Nanobody design against an ECF sigma-70 factor

The target is an RNA polymerase sigma-70 factor of the ECF subfamily, from Sphingomonadaceae.

Target sequence: MLETCSDSAINAENRPSSCGDEAGETKRRLVRTELAYCYQRYRSMATRRLRDEIMADDAMQTFALKALEHFEQLRDAEAVQAWLRRLFEATLIDLGTRCQRDVASGRPNAAEL

Starting nanobody, numbered sequentially along the chain: QVQLQESGGGLVQAGGSLRLSCAASGSISGFNDVGWYRQAPGKQRELVAVIIPGYKIYADSVKGRFTISRDNAKNTVYLQMDSLRPEDTAVYYCNANSPSRGDEEYWGQGTQVTVSS

The predicted pose of the binder on its target:
Amino acid sequence: MLETCSDSAINAENRPSSCGDEAGETKRRLVRTELAYCYQRYRSMATRRLRDEIMADDAMQTFALKALEHFEQLRDAEAVQAWLRRLFEATLIDLGTRCQRDVASGRPNAAEL
Amino acid sequence: QVQLQESGGGLVQAGGSLRLSCAASGSISGFNDVGWYRQAPGKQRELVAVIIPGYKIYADSVKGRFTISRDNAKNTVYLQMDSLRPEDTAVYYCNANSPSRGDEEYWGQGTQVTVSS
């Protein structure tokens, strides 16, 4: 009854094919599917936060590409929405930090008014 | 059941262009994402481009040179490849995911693209 993925020598000899051989393919499919469902919602959130549609589109491309290239970091299928949210937030924070450096190095925030 | 078949590959000189086609035997209009991957000899399969409703996503290595599109009336997804480079040499695969969060993913058999310098 307890068929578990474990590091035991017997399960290792039964190979990852029974436990994890499809994990990467499953993760890629789950991330792509969830991203397709949620993309427009996240874009709306990015637009509201950044108040700049060009920046929002750039953030969304960066976020989506990271998700599609780094799907292996997803620990389990039930976490895909939370994982995408964390990746989205990190992307916006990184973009905001870059924008803060640009303003500090060149123009104060008053220049955007 | 959907079956995908790639075509349009071939040999081309660097700087040249090719258009890949992915024909579906069933409708792809119900799928949430359709895309292209490529695999060079001895390397892992990598993302090229994905099209989802209203949006297109490109790998950094092809951005500005490649364009993905879909024509639901023809049940076809295209990859226009411009300014080709030797590092674009690979077998190109199209792919579509089930519209539900079911477990079906469809792959074509691949088409070879070879870019000579």
């Amino acid at each position: 009854m307890l068929e578990t993925c474990s590091d035991s020598a017997i399960n290792a000899e039964n190979r990852p094919s029974s436990c994890g051989d499809e994990a990467g393919e499953t993760k890629r499919r789950l991330v792509r599917t969830e991203l397709a469902y949620c993309y427009q919602r996240y874009r709306s959130m990015a637009t509201r936060r950044l108040r700049d549609e060009i920046m929002a589109d750039d953030a969304m491309q960066t976020f989506a590409l990271k998700a599609l290239e780094h799907f292996e970091q997803l620990r389990d299928a039930e976490a895909v929405q939370a994982w995408l949210r964390r990746l989205f937030e990190a992307t916006l924070i990184d973009l905001g930090t870059r924008c803060q450096r640009d303003v500090a190095s060149g123009r104060p925030n008053a220049a955007e008014l | 059941q959907v079956q995908l078949q790639e075509s349009g590959g071939g040999l081309v000189q660097a700087g040249g262009s090719l258009r890949l086609s992915c024909a579906a035997s069933g409708s792809i209009s119900g799928f949430n994402d359709v895309g292209w991957y490529r695999q060079a000899p001895g390397k892992q399969r990598e993302l090229v481009a994905v099209i989802i409703p209203g949006y297109k996503i490109y790998a950094d290595s092809v951005k500005g040179r490649f364009t993905i599109s879909r024509d639901n009336a023809k049940n076809t997804v295209y990859l226009q490849m411009d300014s080709l480079r030797p590092e674009d040499t690979a077998v190109y695969y199209c792919n579509a995911n089930s519209p539900s969060r079911g477990d079906e993913e469809y792959w074509g058999q691949g088409t070879q693209v070879t870019v000579s310098s």

All structures and changes in binding described here were computed, and none has been checked by experiment.

1. The first mutant was Y55F, in CDR2, where the nanobody's tyrosine lay against target Tyr39, Gln40 and Arg43. Predicted affinity was essentially unchanged, and the starting sequence remained the working design. Phenylalanine stayed on Tyr39 and met target Gln61 in place of the other two, which suggested that the hydroxyl was dispensable.

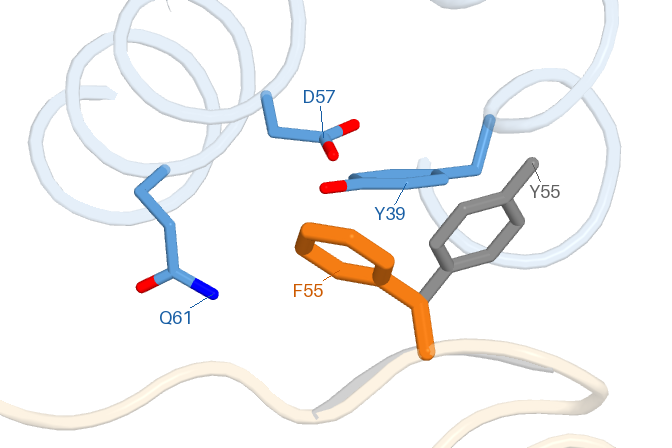
Y55F near target Tyr39, Asp57 and Gln61, with the old binder overlaid on the new pose, the old side chain gray, the new one orange and target residues blue. Here and below, any dashes link polar atoms that lie close in one sampled model; the discussion ignores those that don't recur across predictions.

2. N97I replaced a CDR3 asparagine that only grazed target Arg29, Arg32 and Thr33. Predicted affinity rose sharply, and this became the working design. Isoleucine settled against Arg29 and Arg32, probably because the hydrocarbon stems of arginines offer a good surface to a nonpolar side chain. Nanobody Asp33 also gained a backbone hydrogen bond with Arg32, while Tyr55 left target Gln40 for Gln61 and the backbone of Asp57.

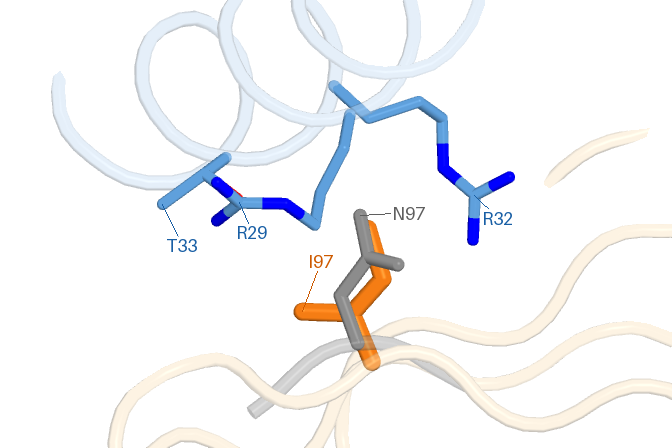
N97I beside target Arg29, Arg32 and Thr33.

3. P53G removed a CDR2 proline that had no consistent contact with the target. Predicted binding stayed about level, and the swap was not kept. Glycine just brushed target Ala36, and nanobody Ile52 traded target Tyr39 for Leu35 and Leu68. The loop apparently did not need proline's rigidity.

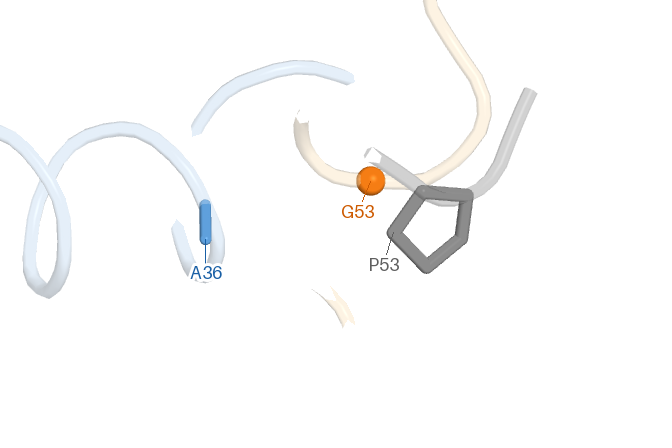
P53G near target Ala36, with the old binder overlaid on the new pose.

4. I52V, Y55Q, Y58S and A59T came together in CDR2. Ile52 had rested on target Ala36 and Tyr39, and Tyr55 had engaged Tyr39, Asp57 and Gln61. Tyr58 and Ala59 were only loosely near target Leu65. Predicted binding was much weaker, and the mutant was dropped. Val52 kept its partners and Thr59 reached Leu65, but Gln55 held only Tyr39, and nanobody Val50 and Ile57 came off target Leu68. Thinner hydrophobic packing may explain the loss, though no single swap could be blamed.

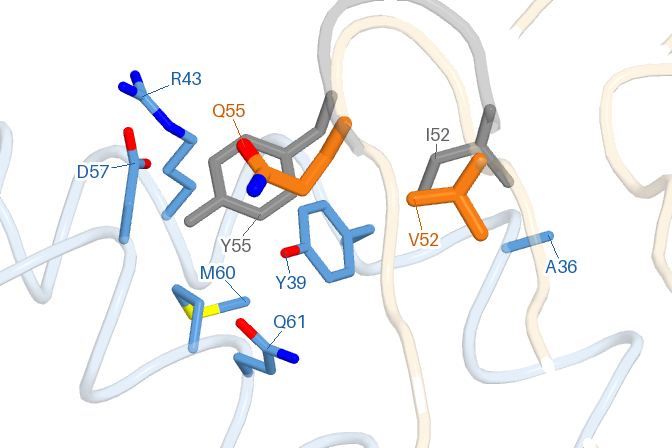
Y55Q and I52V among target residues including Ala36, Tyr39, Asp57 and Gln61.

5. The next mutant combined V34Y, Y55H, N95Q and D103Q. Val34 skimmed target Arg32 and Asn95 hydrogen-bonded to it, while Tyr55 engaged target Tyr39, Asp57 and Gln61, and Asp103 touched target Thr33. Predicted affinity fell, so the working design stood. His55 stayed on Tyr39 and bonded to target Gln40, and the other new residues kept the old contacts. However, nanobody Asp33 and framework Tyr37 both lost hydrogen bonds with Arg32, hinting that the arginine's surroundings had been disturbed.

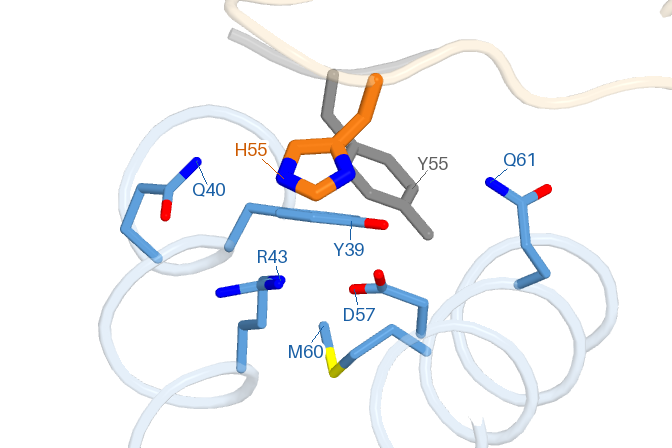
Y55H with target residues including Tyr39, Gln40, Asp57 and Gln61.

6. N95L exchanged the CDR3 asparagine that hydrogen-bonded to target Arg32 for a leucine of similar size. Predicted affinity fell steeply, and the swap was rejected. The complex could no longer be modeled reliably. Leucine cannot accept a hydrogen bond, so it probably left the arginine's charged tip short of a partner.

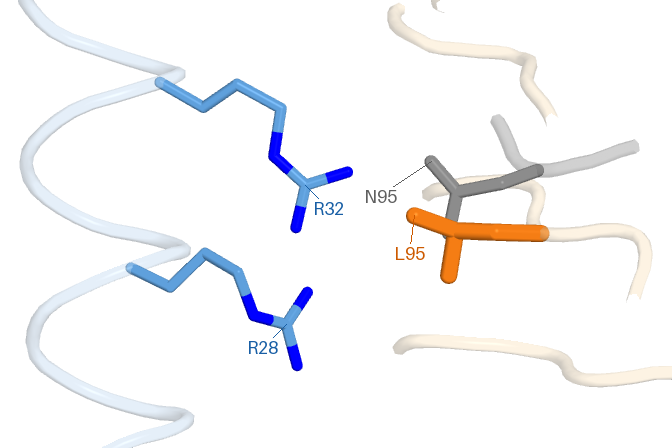
N95L beside target Arg28 and Arg32.

7. I97F put an aromatic ring where the nanobody's isoleucine lay along target Arg29 and Arg32. Predicted binding was weaker, and isoleucine stayed. Phenylalanine touched both arginines and also target Thr33, but nanobody Asp33 lost its salt bridge and backbone bond with Arg32, and nanobody Tyr37 came off target Arg28. The ring seemed to make room for itself at its neighbors' expense.

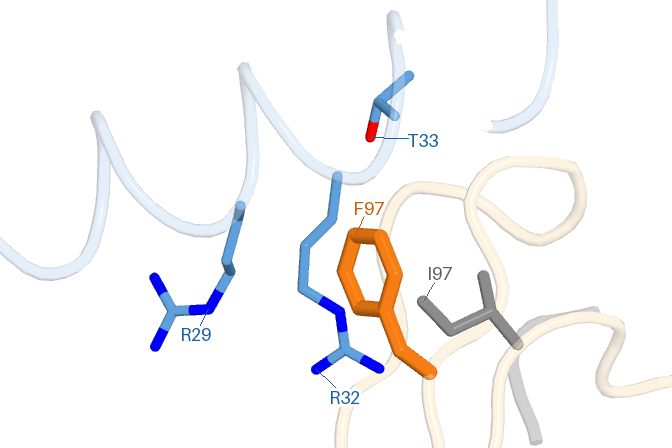
I97F against target Arg29, Arg32 and Thr33.

8. D33N, N95R, I97L and D103F changed CDR1 and CDR3 together. Asp33 had formed a salt bridge with target Arg32 and Asn95 a hydrogen bond, while Ile97 lay on Arg29 and Arg32, and Asp103 on target Thr33. The mutant was discarded after a large drop in predicted affinity. Its placement was too uncertain to read contacts from, but removing acids and adding an arginine opposite an arginine-rich helix plausibly caused repulsion.

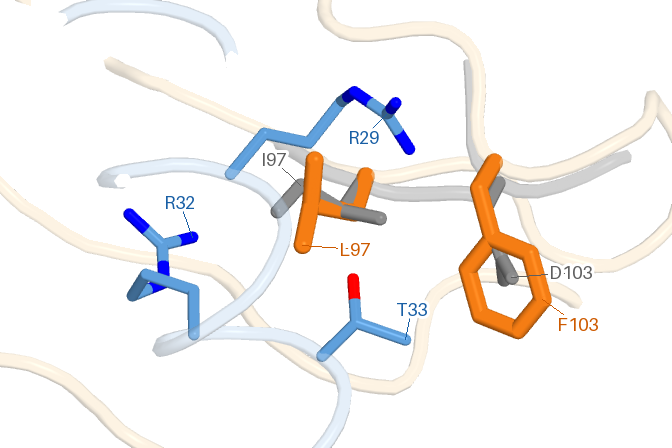
D103F and I97L overlaid on the earlier design's pose, with target Arg29, Arg32 and Thr33.

9. D33V, V34L, K56P and S100D followed. Asp33 paired with target Arg32, which Val34 only brushed. Lys56 made a backbone hydrogen bond with target Gln61, and Ser100 had no regular partner. Predicted binding weakened, and none was kept. Pro56 preserved the backbone bond, and Leu34 and Asp100 added no contact. Val33 leaned on Arg32 without bonding to it, a possible cost, although nanobody Tyr55 also lost its hold on target Asp57 and Gln61.

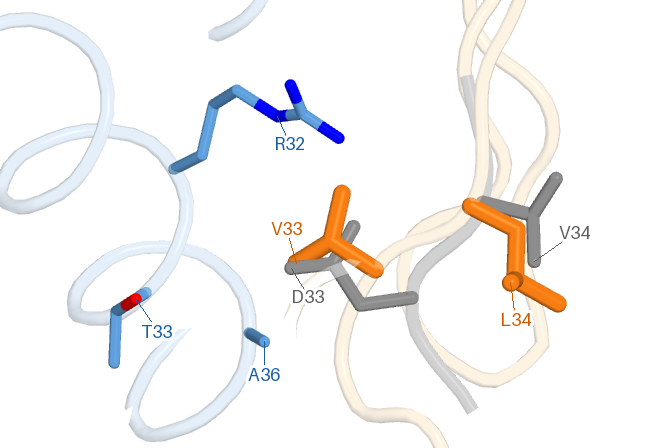
D33V and V34L near target Arg32, Thr33 and Ala36.

10. This mutant carried G35R, I52Y, Y55W and Y58E. Gly35 sat just within reach of target Arg32, Ile52 and Tyr55 shared target Tyr39, and Tyr58 grazed target Gln61 and Leu65. Predicted affinity fell a long way, leaving the working design as it was. No dependable binding mode emerged. An arginine beside Arg32 and larger rings around Tyr39 were both plausible causes, but they could not be separated.

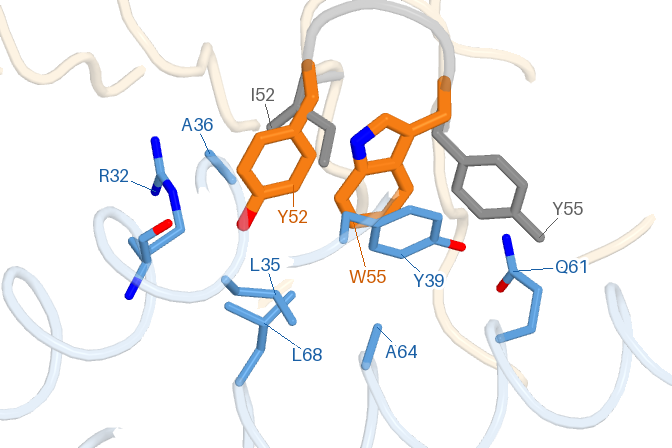
Y55W and I52Y overlaid on the earlier design's pose, with target residues including Leu35, Ala36 and Tyr39.

11. G35Y, Y55M, K56Y and D103N were tried together. Gly35 was marginally in touch with target Arg32, Tyr55 lay on Tyr39 and Gln61, Lys56 made its backbone bond with Gln61, and Asp103 touched Thr33. Predicted binding was far weaker, and the set was abandoned. Tyr35 met target Arg28 and Leu68, Met55 lay on Ala36 and Tyr39, Tyr56 kept the backbone bond, and Asn103 made one with Arg29. The nanobody shifted, and its Asp33 and Tyr37 lost hydrogen bonds with Arg32, perhaps because a ring had filled the space left by glycine.

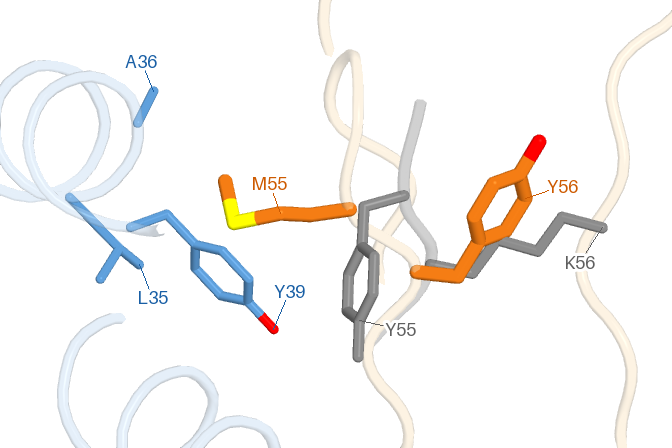
Y55M and K56Y near target Leu35, Ala36 and Tyr39, with the old binder overlaid on the new pose.

12. I97Y again altered the CDR3 isoleucine that rested on target Arg29 and Arg32. Predicted affinity fell heavily, and isoleucine was retained. Tyrosine reached the same arginines, but nanobody Tyr37 came off target Arg28, as it had with phenylalanine, and Val50 came off target Leu68. Both aromatics were probably too bulky to let the rest of the nanobody seat properly.

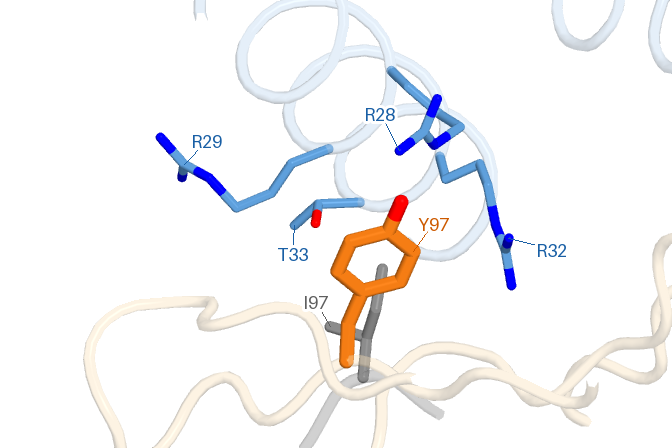
I97Y with target Arg28, Arg29, Arg32 and Thr33.

13. N32I, D33S, N95D and D103H came next. Asn32 in CDR1 had no lasting contact, Asp33 and Asn95 both bonded to target Arg32, and Asp103 touched target Thr33. Predicted affinity rose, and the mutant became the working design. In a shifted pose, Asp95 formed salt bridges with target Arg28 and Arg32, while Ser33 held Arg32 through side-chain and backbone hydrogen bonds. Ile32 covered target Thr33, Ala36 and Tyr37, and His103 joined it on Thr33 and Tyr37. Nanobody Ile97 left Arg29, and Tyr55 returned to target Gln40. A better-placed acid and broader packing may both have helped, but the credit belonged to the set.

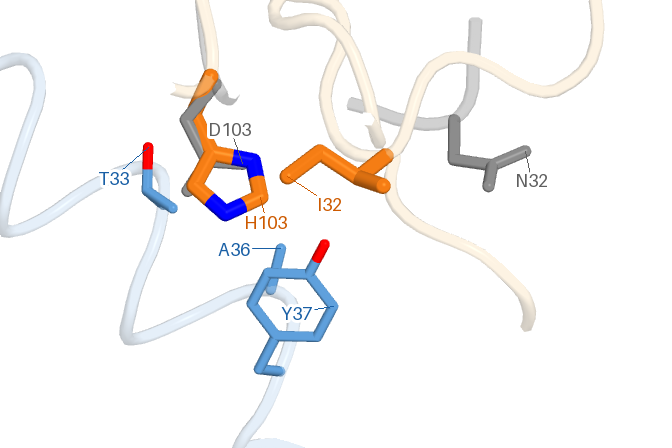
D103H and N32I against target Thr33, Ala36 and Tyr37, with the old binder overlaid on the new pose.

14. I32L, I57F, D95N and I97F were made on this new background. Ile32 covered target Thr33, Ala36 and Tyr37, and Ile57 nestled among target Tyr39, Ala64, Leu65 and Leu68. Asp95 bridged Arg28 and Arg32, and Ile97 lay on Arg32. Predicted binding was much weaker, so all four were dropped. The model gave no trustworthy pose. Losing the charge at 95 may have compounded the cost of Phe97, which had already been unfavorable alone.

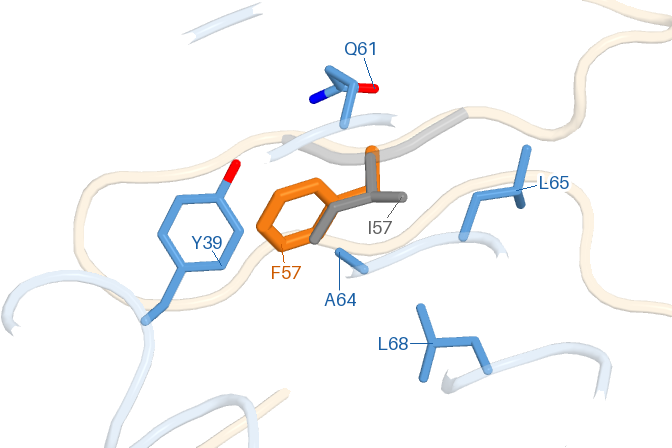
I57F overlaid on the earlier design's pose, with target Tyr39, Gln61, Ala64, Leu65 and Leu68.

15. The next mutant held I52R, I97A, G102M and Y106W. Ile52 had rested on target Ala36 and Tyr39 and Ile97 on Arg32, while Gly102 and Tyr106 merely skirted target Arg29 and Asn11, respectively. Predicted affinity plunged, and the working design stood. The pose was unresolved, but a charge on a nonpolar patch and a side chain at 97 too short to cover Arg32 were reasonable suspects.

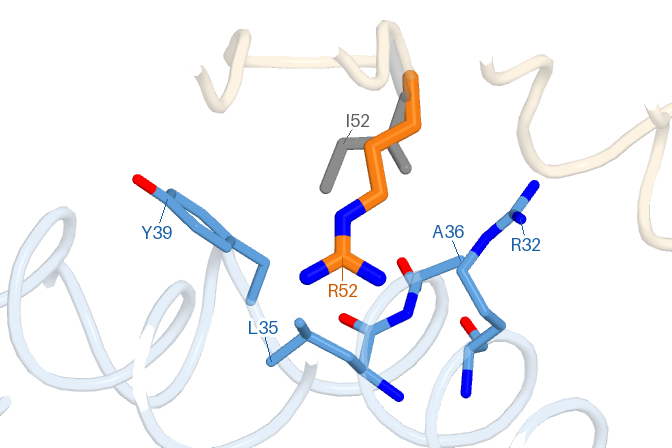
I52R overlaid on the earlier design's pose, with target Arg32, Leu35, Ala36 and Tyr39.

16. Y55F was revisited, with the nanobody's tyrosine once more against target Tyr39, Gln40 and Arg43. Predicted affinity hardly moved, and tyrosine stayed. Phenylalanine kept all these partners, again suggesting that the hydroxyl added little. Framework Arg45, Tyr93 and Trp107 lost touch with target Pro16 at no evident cost.

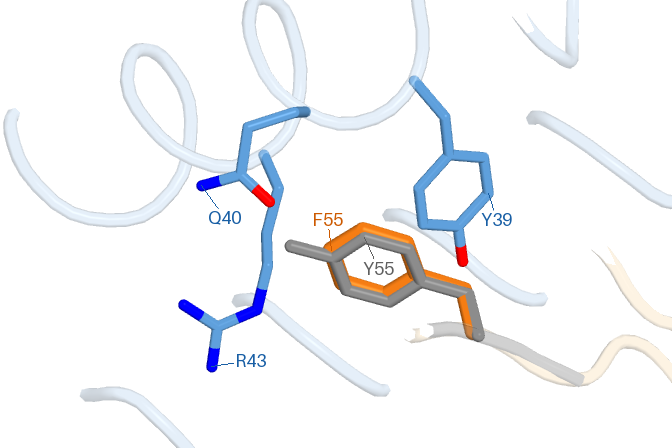
Y55F against target Tyr39, Gln40 and Arg43.

17. G35N, Y55N, E105R and Y106N were combined. Gly35 and Tyr106 had only glancing contacts, with target Arg32 and Asn11 respectively, and Tyr55 lay on Tyr39, Gln40 and Arg43. Glu105 formed a salt bridge with target Arg28 and touched Arg29, though it was also near the like-charged Glu25. Predicted binding was greatly weakened, and the mutant was set aside. It could not be placed with any certainty. Reversing the charge opposite Arg28 and removing the ring at 55 could each have contributed.

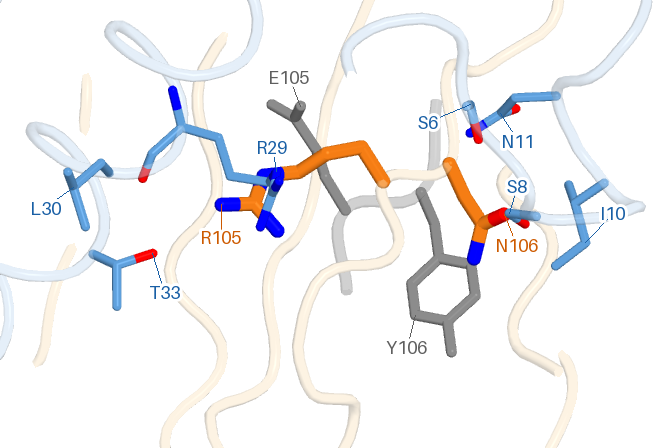
E105R and Y106N overlaid on the earlier design's pose, with target residues including Asn11, Arg29 and Thr33.

18. V50T replaced a methyl with a hydroxyl on the CDR2 valine that touched target Arg32 and Leu68. Predicted affinity fell sharply, and valine was kept. Threonine scarcely engaged either residue. Nanobody Ser33 lost its backbone bond with Arg32, and nanobody Tyr37 its hydrogen bond to target Arg28, although Glu105 gained a salt bridge with Arg32. Since valine and threonine are nearly the same shape, polarity was the likely problem.

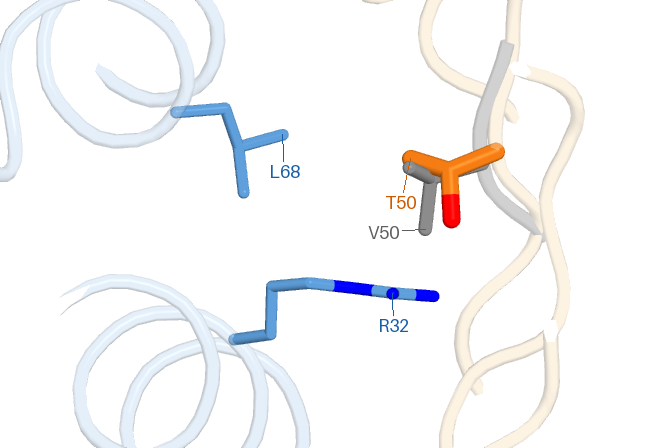
V50T beside target Arg32 and Leu68.

19. G102N added a side chain to a CDR3 glycine at the fringe of target Arg29. Predicted binding was about the same, and the swap was not adopted. Asn102 made a backbone hydrogen bond with Arg29, which apparently counted for little at the edge of the interface.

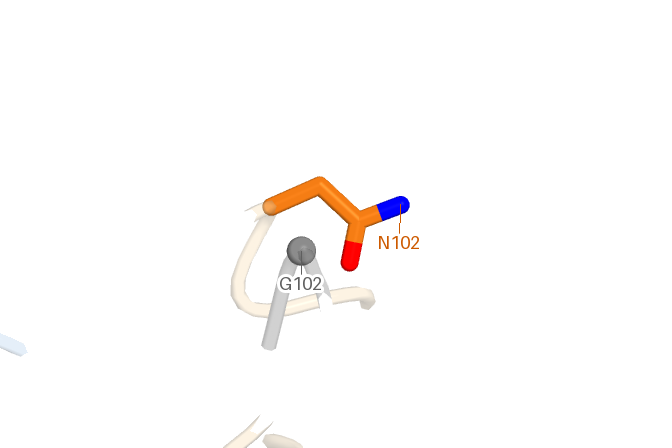
G102N, with no target residue close enough to be drawn.

The best design was mutant 13, which carried N32I, D33S, N95D, N97I and D103H. Its interface was modeled with confidence, and its predicted binding was much stronger than that of the starting nanobody.

Final sequence: QVQLQESGGGLVQAGGSLRLSCAASGSISGFISVGWYRQAPGKQRELVAVIIPGYKIYADSVKGRFTISRDNAKNTVYLQMDSLRPEDTAVYYCDAISPSRGHEEYWGQGTQVTVSS

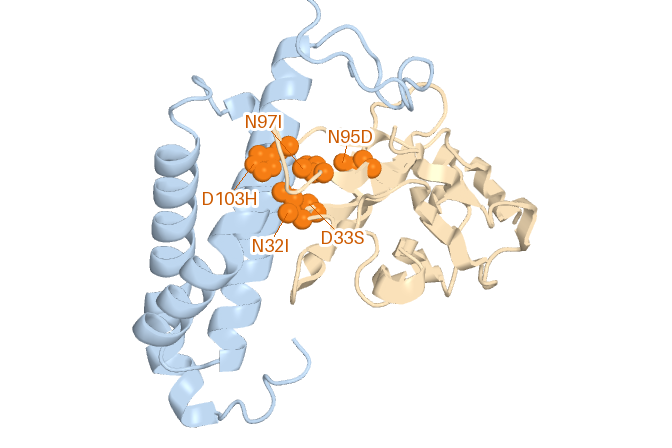
The whole final complex, with the target pale blue, the nanobody pale orange and side chains that differ from the start as orange spheres.

The predictions favored a binder that gave target Arg28 and Arg32 polar partners at their tips and nonpolar cover along their stems. In the best design, nanobody Ser33, Tyr37, Asp95 and Glu105 supplied the polar partners. Single swaps gave the firmest lessons: position 95 needed to accept a hydrogen bond, 97 preferred isoleucine to asparagine or an aromatic, and 50 preferred valine to its polar counterpart.

Beside the arginines, the models favored hydrophobic packing, with nanobody Leu47, Val50 and Ile57 on target Leu68, and Ile52 on Ala36 and Tyr39. Either tyrosine or phenylalanine served at 55. Ile32 and His103 extended the interface to target Thr33 and Tyr37, though they, like Ser33 and Asp95, were favored only as part of a set.

The swaps to avoid, on these predictions, were leucine at 95, rings at 97 and a hydroxyl at 50. Combined mutants also argued, less directly, against new positive charges facing the target's arginines and against adding any side chain at nanobody Gly35.